# Designing a nanobody against a bacterial TRAM domain-containing protein

Target, a bacterial TRAM domain-containing protein: MLRAVPHSARHDLILTLKSTGLRESIRLVGQRIDAFAHLRKLMGQPIHTLTQGKENTVLGFDGPTVLVATAKAPWGEPVEVADVQAALDRLSAGEEVEVTVESLGHRSAFVGAMLAQVPGAVVSKTRPRKVRIA

Starting nanobody (VHH): QVQLQESGGGLVQAGGSLRLSCAASGSTFSISNMGWYRQAPGKQREFVAISRPGGTFYAGSVKGRFTISRDNAKNTVYLQMNSLEPEDTAVYYCNVLDGGDNYWGQGTQVTVSA

Computed backbone of the complex, before any changes:
Amino acid sequence: MLRAVPHSARHDLILTLKSTGLRESIRLVGQRIDAFAHLRKLMGQPIHTLTQGKENTVLGFDGPTVLVATAKAPWGEPVEVADVQAALDRLSAGEEVEVTVESLGHRSAFVGAMLAQVPGAVVSKTRPRKVRIA
Amino acid sequence: QVQLQESGGGLVQAGGSLRLSCAASGSTFSISNMGWYRQAPGKQREFVAISRPGGTFYAGSVKGRFTISRDNAKNTVYLQMNSLEPEDTAVYYCNVLDGGDNYWGQGTQVTVSA
């Protein structure tokens, strides 16, 4: 039900379900956040990781990867944009995304920091850090 | 779209100096990062030096001997290589980011003889 629903149809769907007395917990998620666009918007901005506060900077792209500068790799090491996209999709669907290797993969600190830059994102005070849209 | 032309490579005796240049043409946006990598025979390409917003950075093996500089008006980056050693022998590649897109030069050979 949640997939491929146009914005206007999502609004009508919610109203229809309420009028029938059947309440389904439909979390209608807004537009998909495109990972390339999100990362391009952040190029050149020093962004700090959520747990240890390490500075990461998006430098640019090399095909399917984003080049991320850190203190140890100031030239930029590649991170798969697909990993960022998958995390953004979970966040947009309403998930509270855990910032761990198990949840976000090898570059979880960077990916988690990118999630926290989404407008309306909030970060848990407890650890492991979690990101959700408020 | 961006084209890179390296120059300044060649044969030099150990202890000598060379200056590499790389001119970027065809830039449609602003070039943020300009740098140098190298690849010795049988090895992976490795980082040498980069000039980007936030400063200049060097591989540990070249720090103190190599100096990167750039002329933004000419979209040109330079690598001054002093106190060259035989292990510096490699093809040196220019690398730039223009509008966030990655571009590589064709490379210039540097050979340091004992």

The site on the target was built around the strand residues L59, G60, F61, D62, L67 and A69. It also took in R40 from a helix and M43, G63, P74 and W75 from loops. Numbering runs sequentially along each chain and follows no antibody scheme.

In the starting nanobody, framework residue F47 rested on target W75. From the CDR2 loop, F57 lay against target P74, while R52 leaned on target L59 and hydrogen-bonded to the backbone of P74. From CDR3, L97 also met target L59, and G100 formed a backbone-to-backbone hydrogen bond with target F61. Target R40 was hydrogen-bonded to the backbone of binder G99 and salt-bridged to binder D101.

All structures and effects on binding here are computed, so they are plausible estimates rather than measurements. Each variant was made from the running best and compared with it, and every mutation was in the binder.

## CDR3 and the target strand around F61

The first variant combined I50D in CDR2 with G99F in CDR3 and was predicted to weaken binding greatly. Binder I50 had only grazed target W75, and G99 had offered its backbone to target R40. The mutant could not be placed on the target with confidence. A charge beside an aromatic ring may have been costly, as may a bulky side chain in place of a flexible glycine, but the two effects could not be separated.

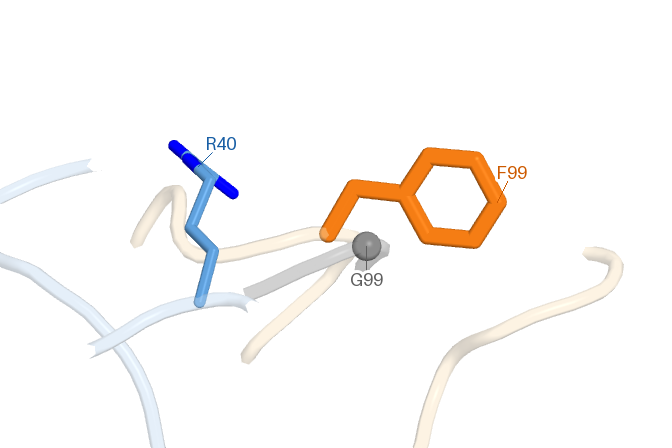
G99F laid onto the earlier pose near target R40, with the old residue in gray, the new side chain in orange and the target in blue. The close-ups each come from a single predicted structure, whose polar contacts are dashed; only those that persist from model to model count as bonds in the text.

With N102D, predicted affinity fell sharply. Binder N102 had made only glancing contact with target F61, D62 and L67, and no reliable complex emerged after the change. Aspartate is nearly the same shape as asparagine, so the likely problem was its negative charge close to that of target D62.

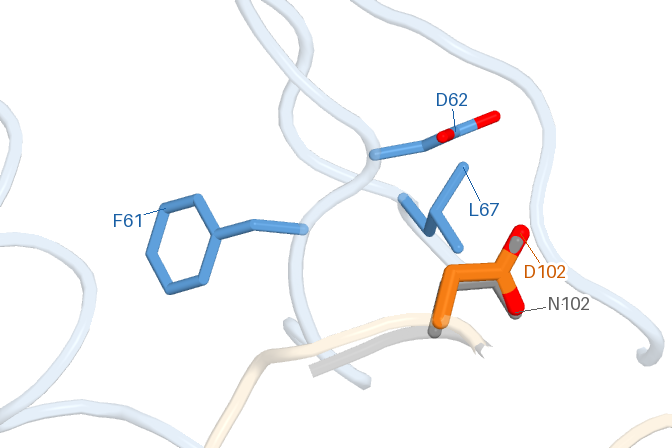
N102D laid onto the earlier pose, beside target F61, D62 and L67.

D98G made the nanobody much less likely to bind, by the model. Binder D98 had no consistent contact with the target, yet its replacement left the binding mode uncertain. The contacts did not explain this result.

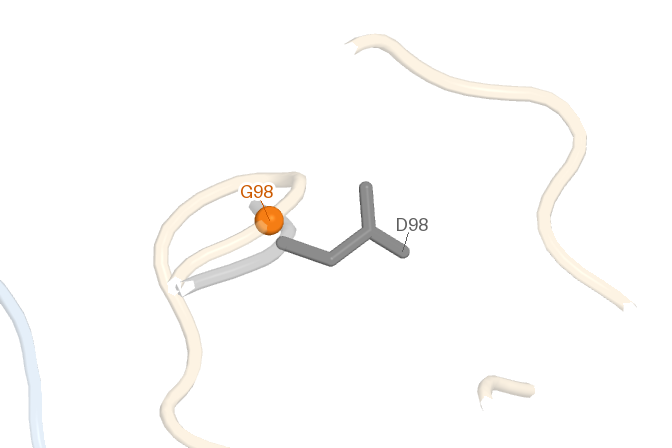
D98G, with no target residue near enough to be drawn.

The pair L97F and N102K was predicted to impair binding. Where leucine had met target L59, F97 also reached G60 and L67. Binder K102 lay against target L67 and formed a backbone hydrogen bond with F61. However, binder R52 lost its packing on target L59. Added contacts in CDR3 may thus have come at the expense of CDR2, although neither mutation could be blamed alone.

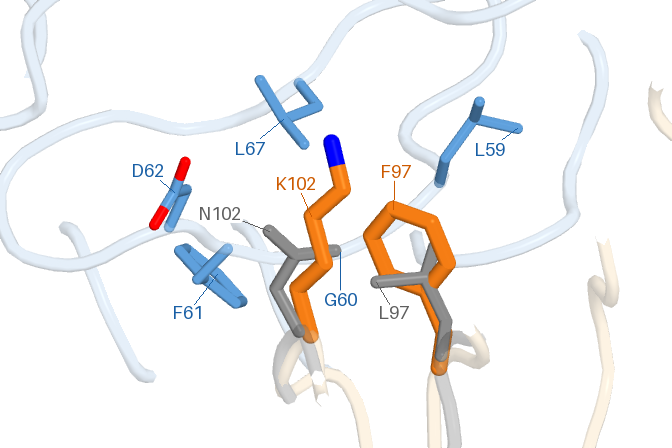
L97F and N102K with target L59, G60, F61, D62 and L67.

L97G was predicted to weaken binding severely. It removed the side chain that had rested on target L59, and the nanobody had no dependable placement afterwards. Lost hydrophobic contact and a floppier loop were both plausible causes. The starting design was still the running best.

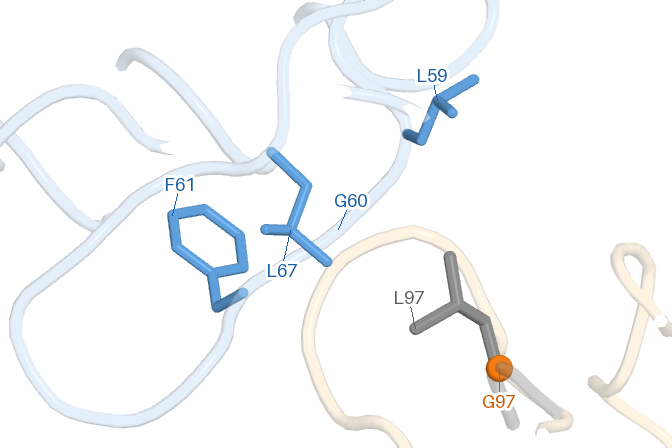
L97G laid onto the earlier pose, with target L59, G60, F61 and L67.

## CDR3 between target R40 and D62

G100P together with N102T was predicted to strengthen binding, and this variant became the running best. P100 kept the backbone hydrogen bond to target F61 and brought its ring against target R40 and M43. In place of the faint contacts of asparagine, T102 paired backbone to backbone with F61, also hydrogen-bonded to that backbone through its side chain, and packed against target D62. Binder W104 gained a hydrogen bond to D62, while G99 and D101 lost their bonds to target R40.

Proline restricts a loop's motion, and threonine favors an extended backbone while holding a hydroxyl close to it. Either property could have suited pairing with a target strand.

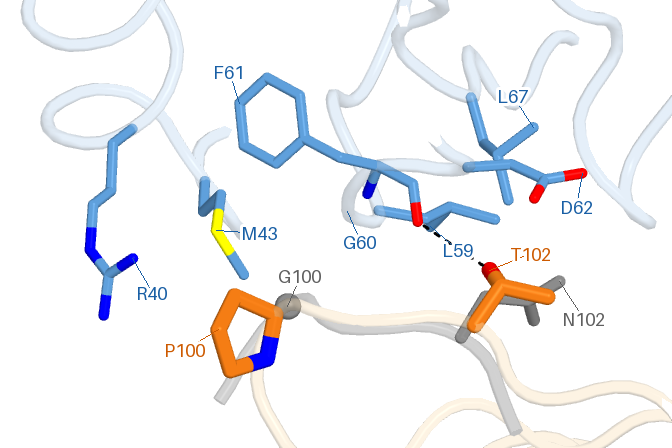
G100P and N102T with target R40, M43, L59, G60, F61, D62 and L67.

When G99E was added to this design, predicted affinity dropped steeply. Binder G99 had by now only brushed target M43 and L59, and the glutamate variant gave no trustworthy pose. Perhaps the loop, in this arrangement, needed the flexibility or small size of glycine there.

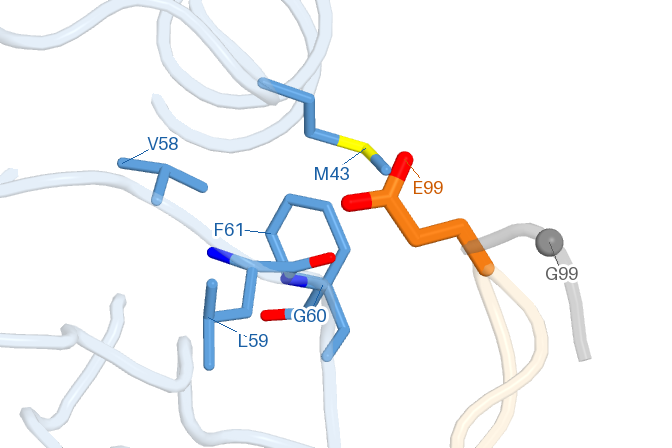
G99E laid onto the earlier pose, among target M43, V58, L59, G60 and F61.

A variant carrying G54D, D98G, G99E and D101S was predicted to improve binding, and all four mutations were carried forward. The nanobody shifted on the target. G98, at a position that had lacked any lasting contact, now made a backbone hydrogen bond with target F61. E99 formed a salt bridge with target R40 and packed against R40, M43 and F61. Binder P100 gave up its own bond to F61 and its packing on R40 and M43, so these roles moved along the loop.

Elsewhere, N33 in CDR1 came to rest on target L59 and hydrogen-bonded to its backbone, and binder L97 reached target L67. S101 touched the target only lightly, as the aspartate had, and position 54 still made no steady contact.

D98G and G99E had each been strongly disfavored alone in earlier backgrounds. One reading is that a glycine at 98 let the loop turn E99 toward R40, while removing the neighboring aspartates avoided crowding negative charges. The gain, however, could be credited only to the combination.

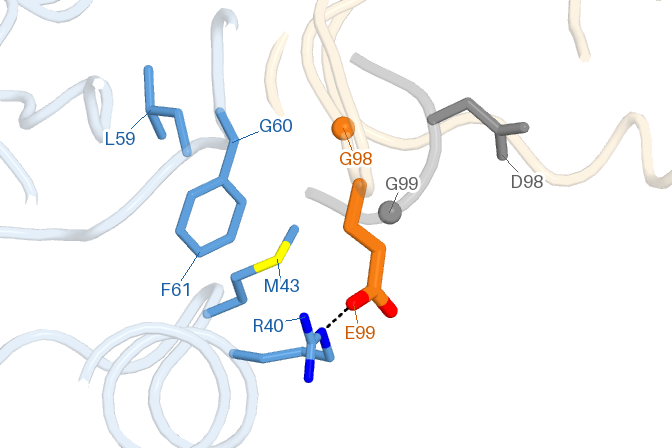
G99E and D98G, with the old binder laid onto the new pose beside target R40, M43, L59, G60 and F61.

The combination of L97G, G98D, P100N and T102G was much less likely to bind, by the model. It stripped away the leucine that had covered target L59 and L67 and the threonine that had engaged F61 and D62. It also replaced the glycine bonded to F61 and the proline that lightly touched it. No convincing complex remained, and any of these changes could have contributed.

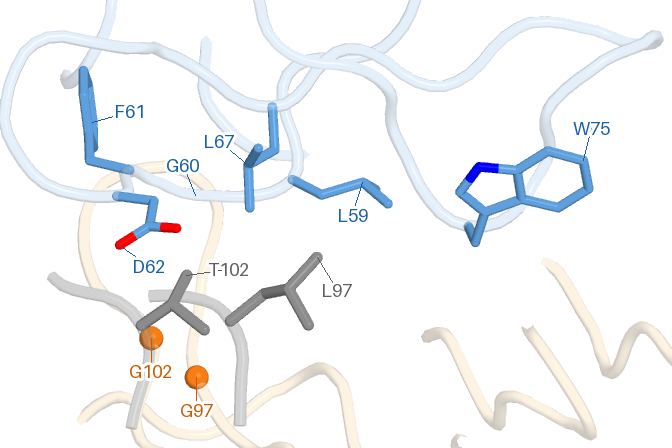
T102G and L97G laid onto the earlier pose, with target L59, G60, F61, D62, L67 and W75.

## The strand surface from target L59 to L67

Predicted affinity rose with L97I, which joined the running best. Isoleucine kept leucine's contacts with target L59 and L67 and added packing on G60. The two side chains are the same size, but isoleucine branches nearer the backbone. That shape may have fitted better over a target glycine, which has no side chain to fill the space.

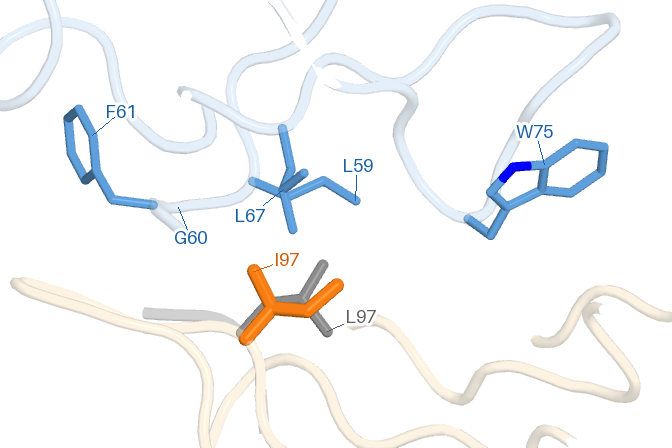
L97I with target L59, G60, F61, L67 and W75.

R52L with G98W was predicted to impair binding heavily. Binder R52 had lain on target L59 and bonded to the backbone of P74, and G98 had paired with target F61. The new variant could not be positioned reliably. Leucine cannot donate arginine's side-chain hydrogen bond, and tryptophan may have been too large where the two backbones met, so either could have been responsible.

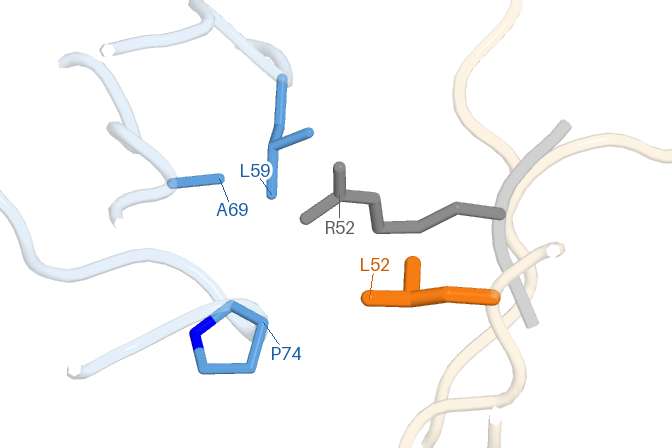
R52L beside target L59, A69 and P74.

For G98I combined with T102D, the fall in predicted affinity was large. Both binder positions had been hydrogen-bonded to the backbone of target F61, and no credible pose survived their replacement. A branched side chain at 98 may have hindered that pairing. Aspartate at 102 may have been repelled by target D62, as suspected for N102D.

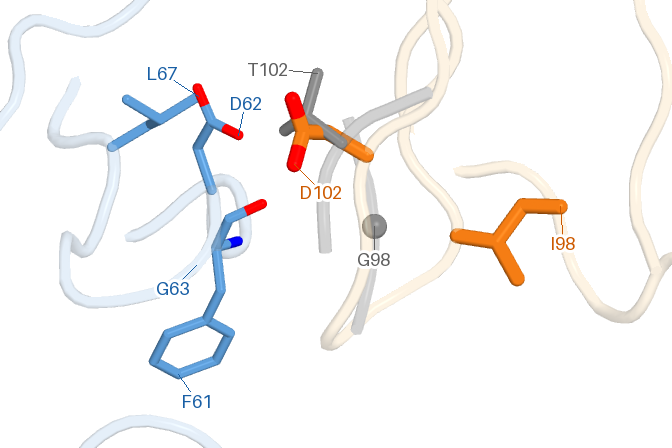
T102D and G98I laid onto the earlier pose, with target F61, D62, G63 and L67.

Together, I97K, E99R, S101D and T102N were predicted to weaken binding drastically. The placement of the nanobody became uncertain, so only the old contacts offered clues. Lysine put a charge where I97 had covered target L59, G60 and L67, and arginine reversed the charge that had paired with target R40. Aspartate replaced a serine that skimmed target D62, and asparagine displaced the threonine bonded to F61. Each was a possible liability.

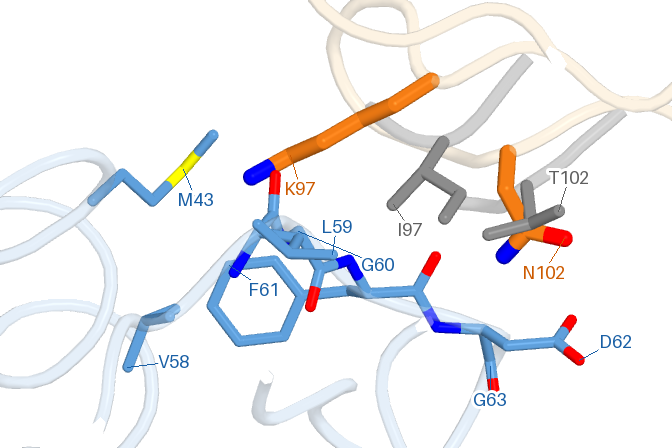
T102N and I97K laid onto the earlier pose, with target M43, V58, L59, G60, F61, D62 and G63.

T102H left the nanobody less likely to bind, by the model. Histidine preserved the backbone pairing with target F61 and the packing on D62, and it also reached L67. However, threonine's side-chain hydrogen bond to F61 disappeared, as did the packing of binder I50 on target W75 and of binder E99 on target M43. The small hydroxyl-bearing residue appeared to suit this spot better than a ring with a longer reach.

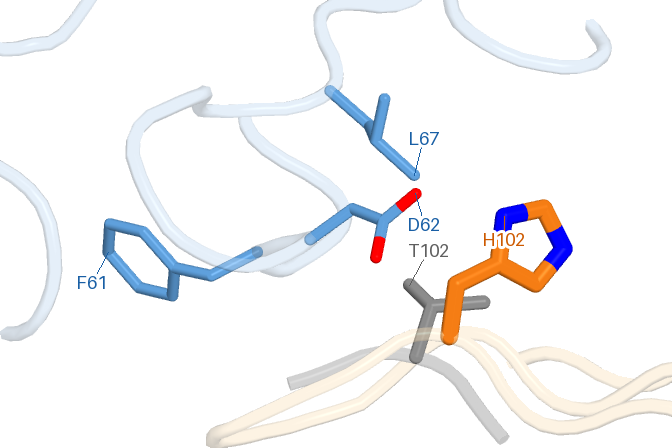
T102H beside target F61, D62 and L67.

## CDR2 and the target loop at P74 and W75

With R52M, predicted affinity fell far below that of the running best. Methionine packed against target L59 and P74, but arginine's hydrogen bond to the P74 backbone was gone. Binder N33 also lost its hydrogen bond to the backbone of target L59. This suggested that the polar tip of arginine mattered, and that a long nonpolar chain could not stand in for it.

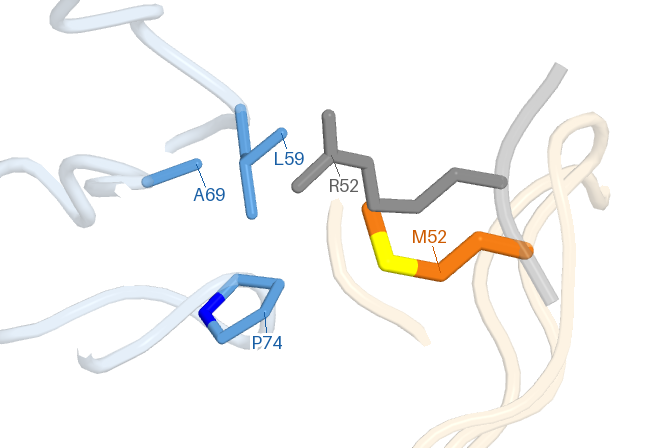
R52M with target L59, A69 and P74.

F57L was predicted to impair binding greatly. Both side chains lay against target P74, so a lost contact partner did not account for the result. Aromatic rings often stack favorably on proline, and leucine may have offered a poorer version of the same contact.

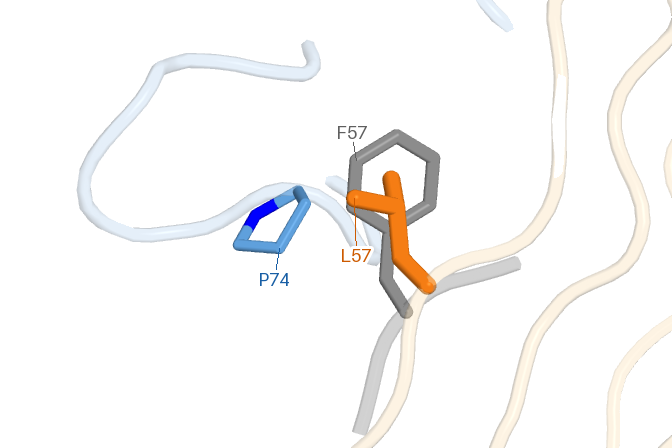
F57L beside target P74.

The mutation I50V was predicted to weaken binding. In the running best, I50 packed against target W75, whereas valine, one carbon smaller, only grazed P74 and W75. The extra reach of isoleucine was probably needed to meet the tryptophan ring.

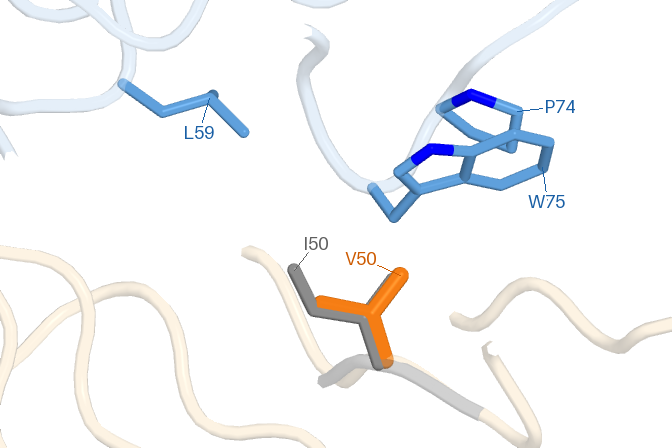
I50V with target L59, P74 and W75.

Pairing F57V with I97L made binding much less likely, by the model. V57 still met target P74, though without an aromatic ring. L97 kept target L59 and L67 but no longer packed on G60, and binder R52 lost its packing on L59. Both mutations probably contributed, given the earlier preferences for phenylalanine over leucine at 57 and for isoleucine over leucine at 97.

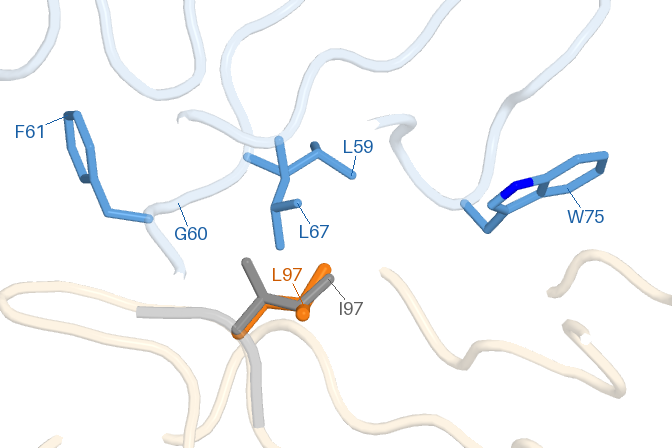
I97L with target L59, G60, F61, L67 and W75.

## The whole interface

The overall best design was the one completed by L97I. It carried G54D, L97I, D98G, G99E, G100P, D101S and N102T. Its interface was modelled with confidence, and it was predicted to bind far more strongly than the starting nanobody.

Final nanobody: QVQLQESGGGLVQAGGSLRLSCAASGSTFSISNMGWYRQAPGKQREFVAISRPDGTFYAGSVKGRFTISRDNAKNTVYLQMNSLEPEDTAVYYCNVIGEPSTYWGQGTQVTVSA

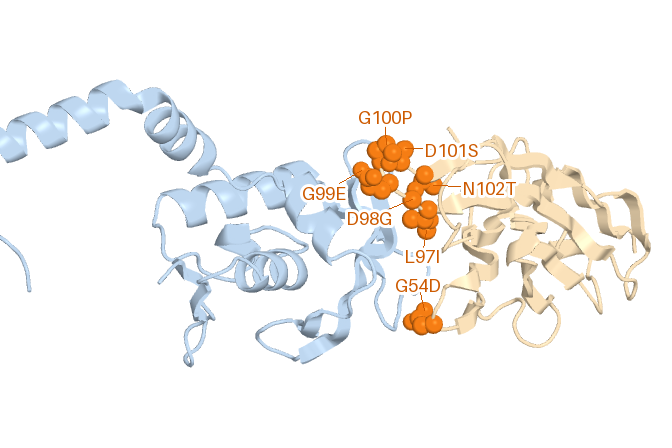
The whole final complex, with the target in pale blue, the binder in pale orange and the side chains that differ from the start as orange spheres.

The predictions favored a CDR3 that paired with the backbone of target F61 through glycine at 98 and threonine at 102, whose hydroxyl added to the hold. They favored a branched hydrophobic residue at 97, with isoleucine the best of those tried, over target L59, G60 and L67. Glutamate at 99 suited target R40, but it was favored only when introduced with G54D, D98G and D101S.

Outside CDR3, the preferred binder had N33 and R52 resting on target L59 and hydrogen-bonding to the backbones of L59 and P74 respectively. It set an aromatic ring at 57 against target P74, and the hydrophobic F47 and I50 against target W75.

The predictions argued against aspartate at binder position 102 near target D62, against removing the side chain at 97, against a nonpolar replacement for R52, and against smaller side chains at 50 or 57. Bulky residues at 98 and positive charges at 97 or 99 also looked unfavorable, although these were seen only alongside other mutations.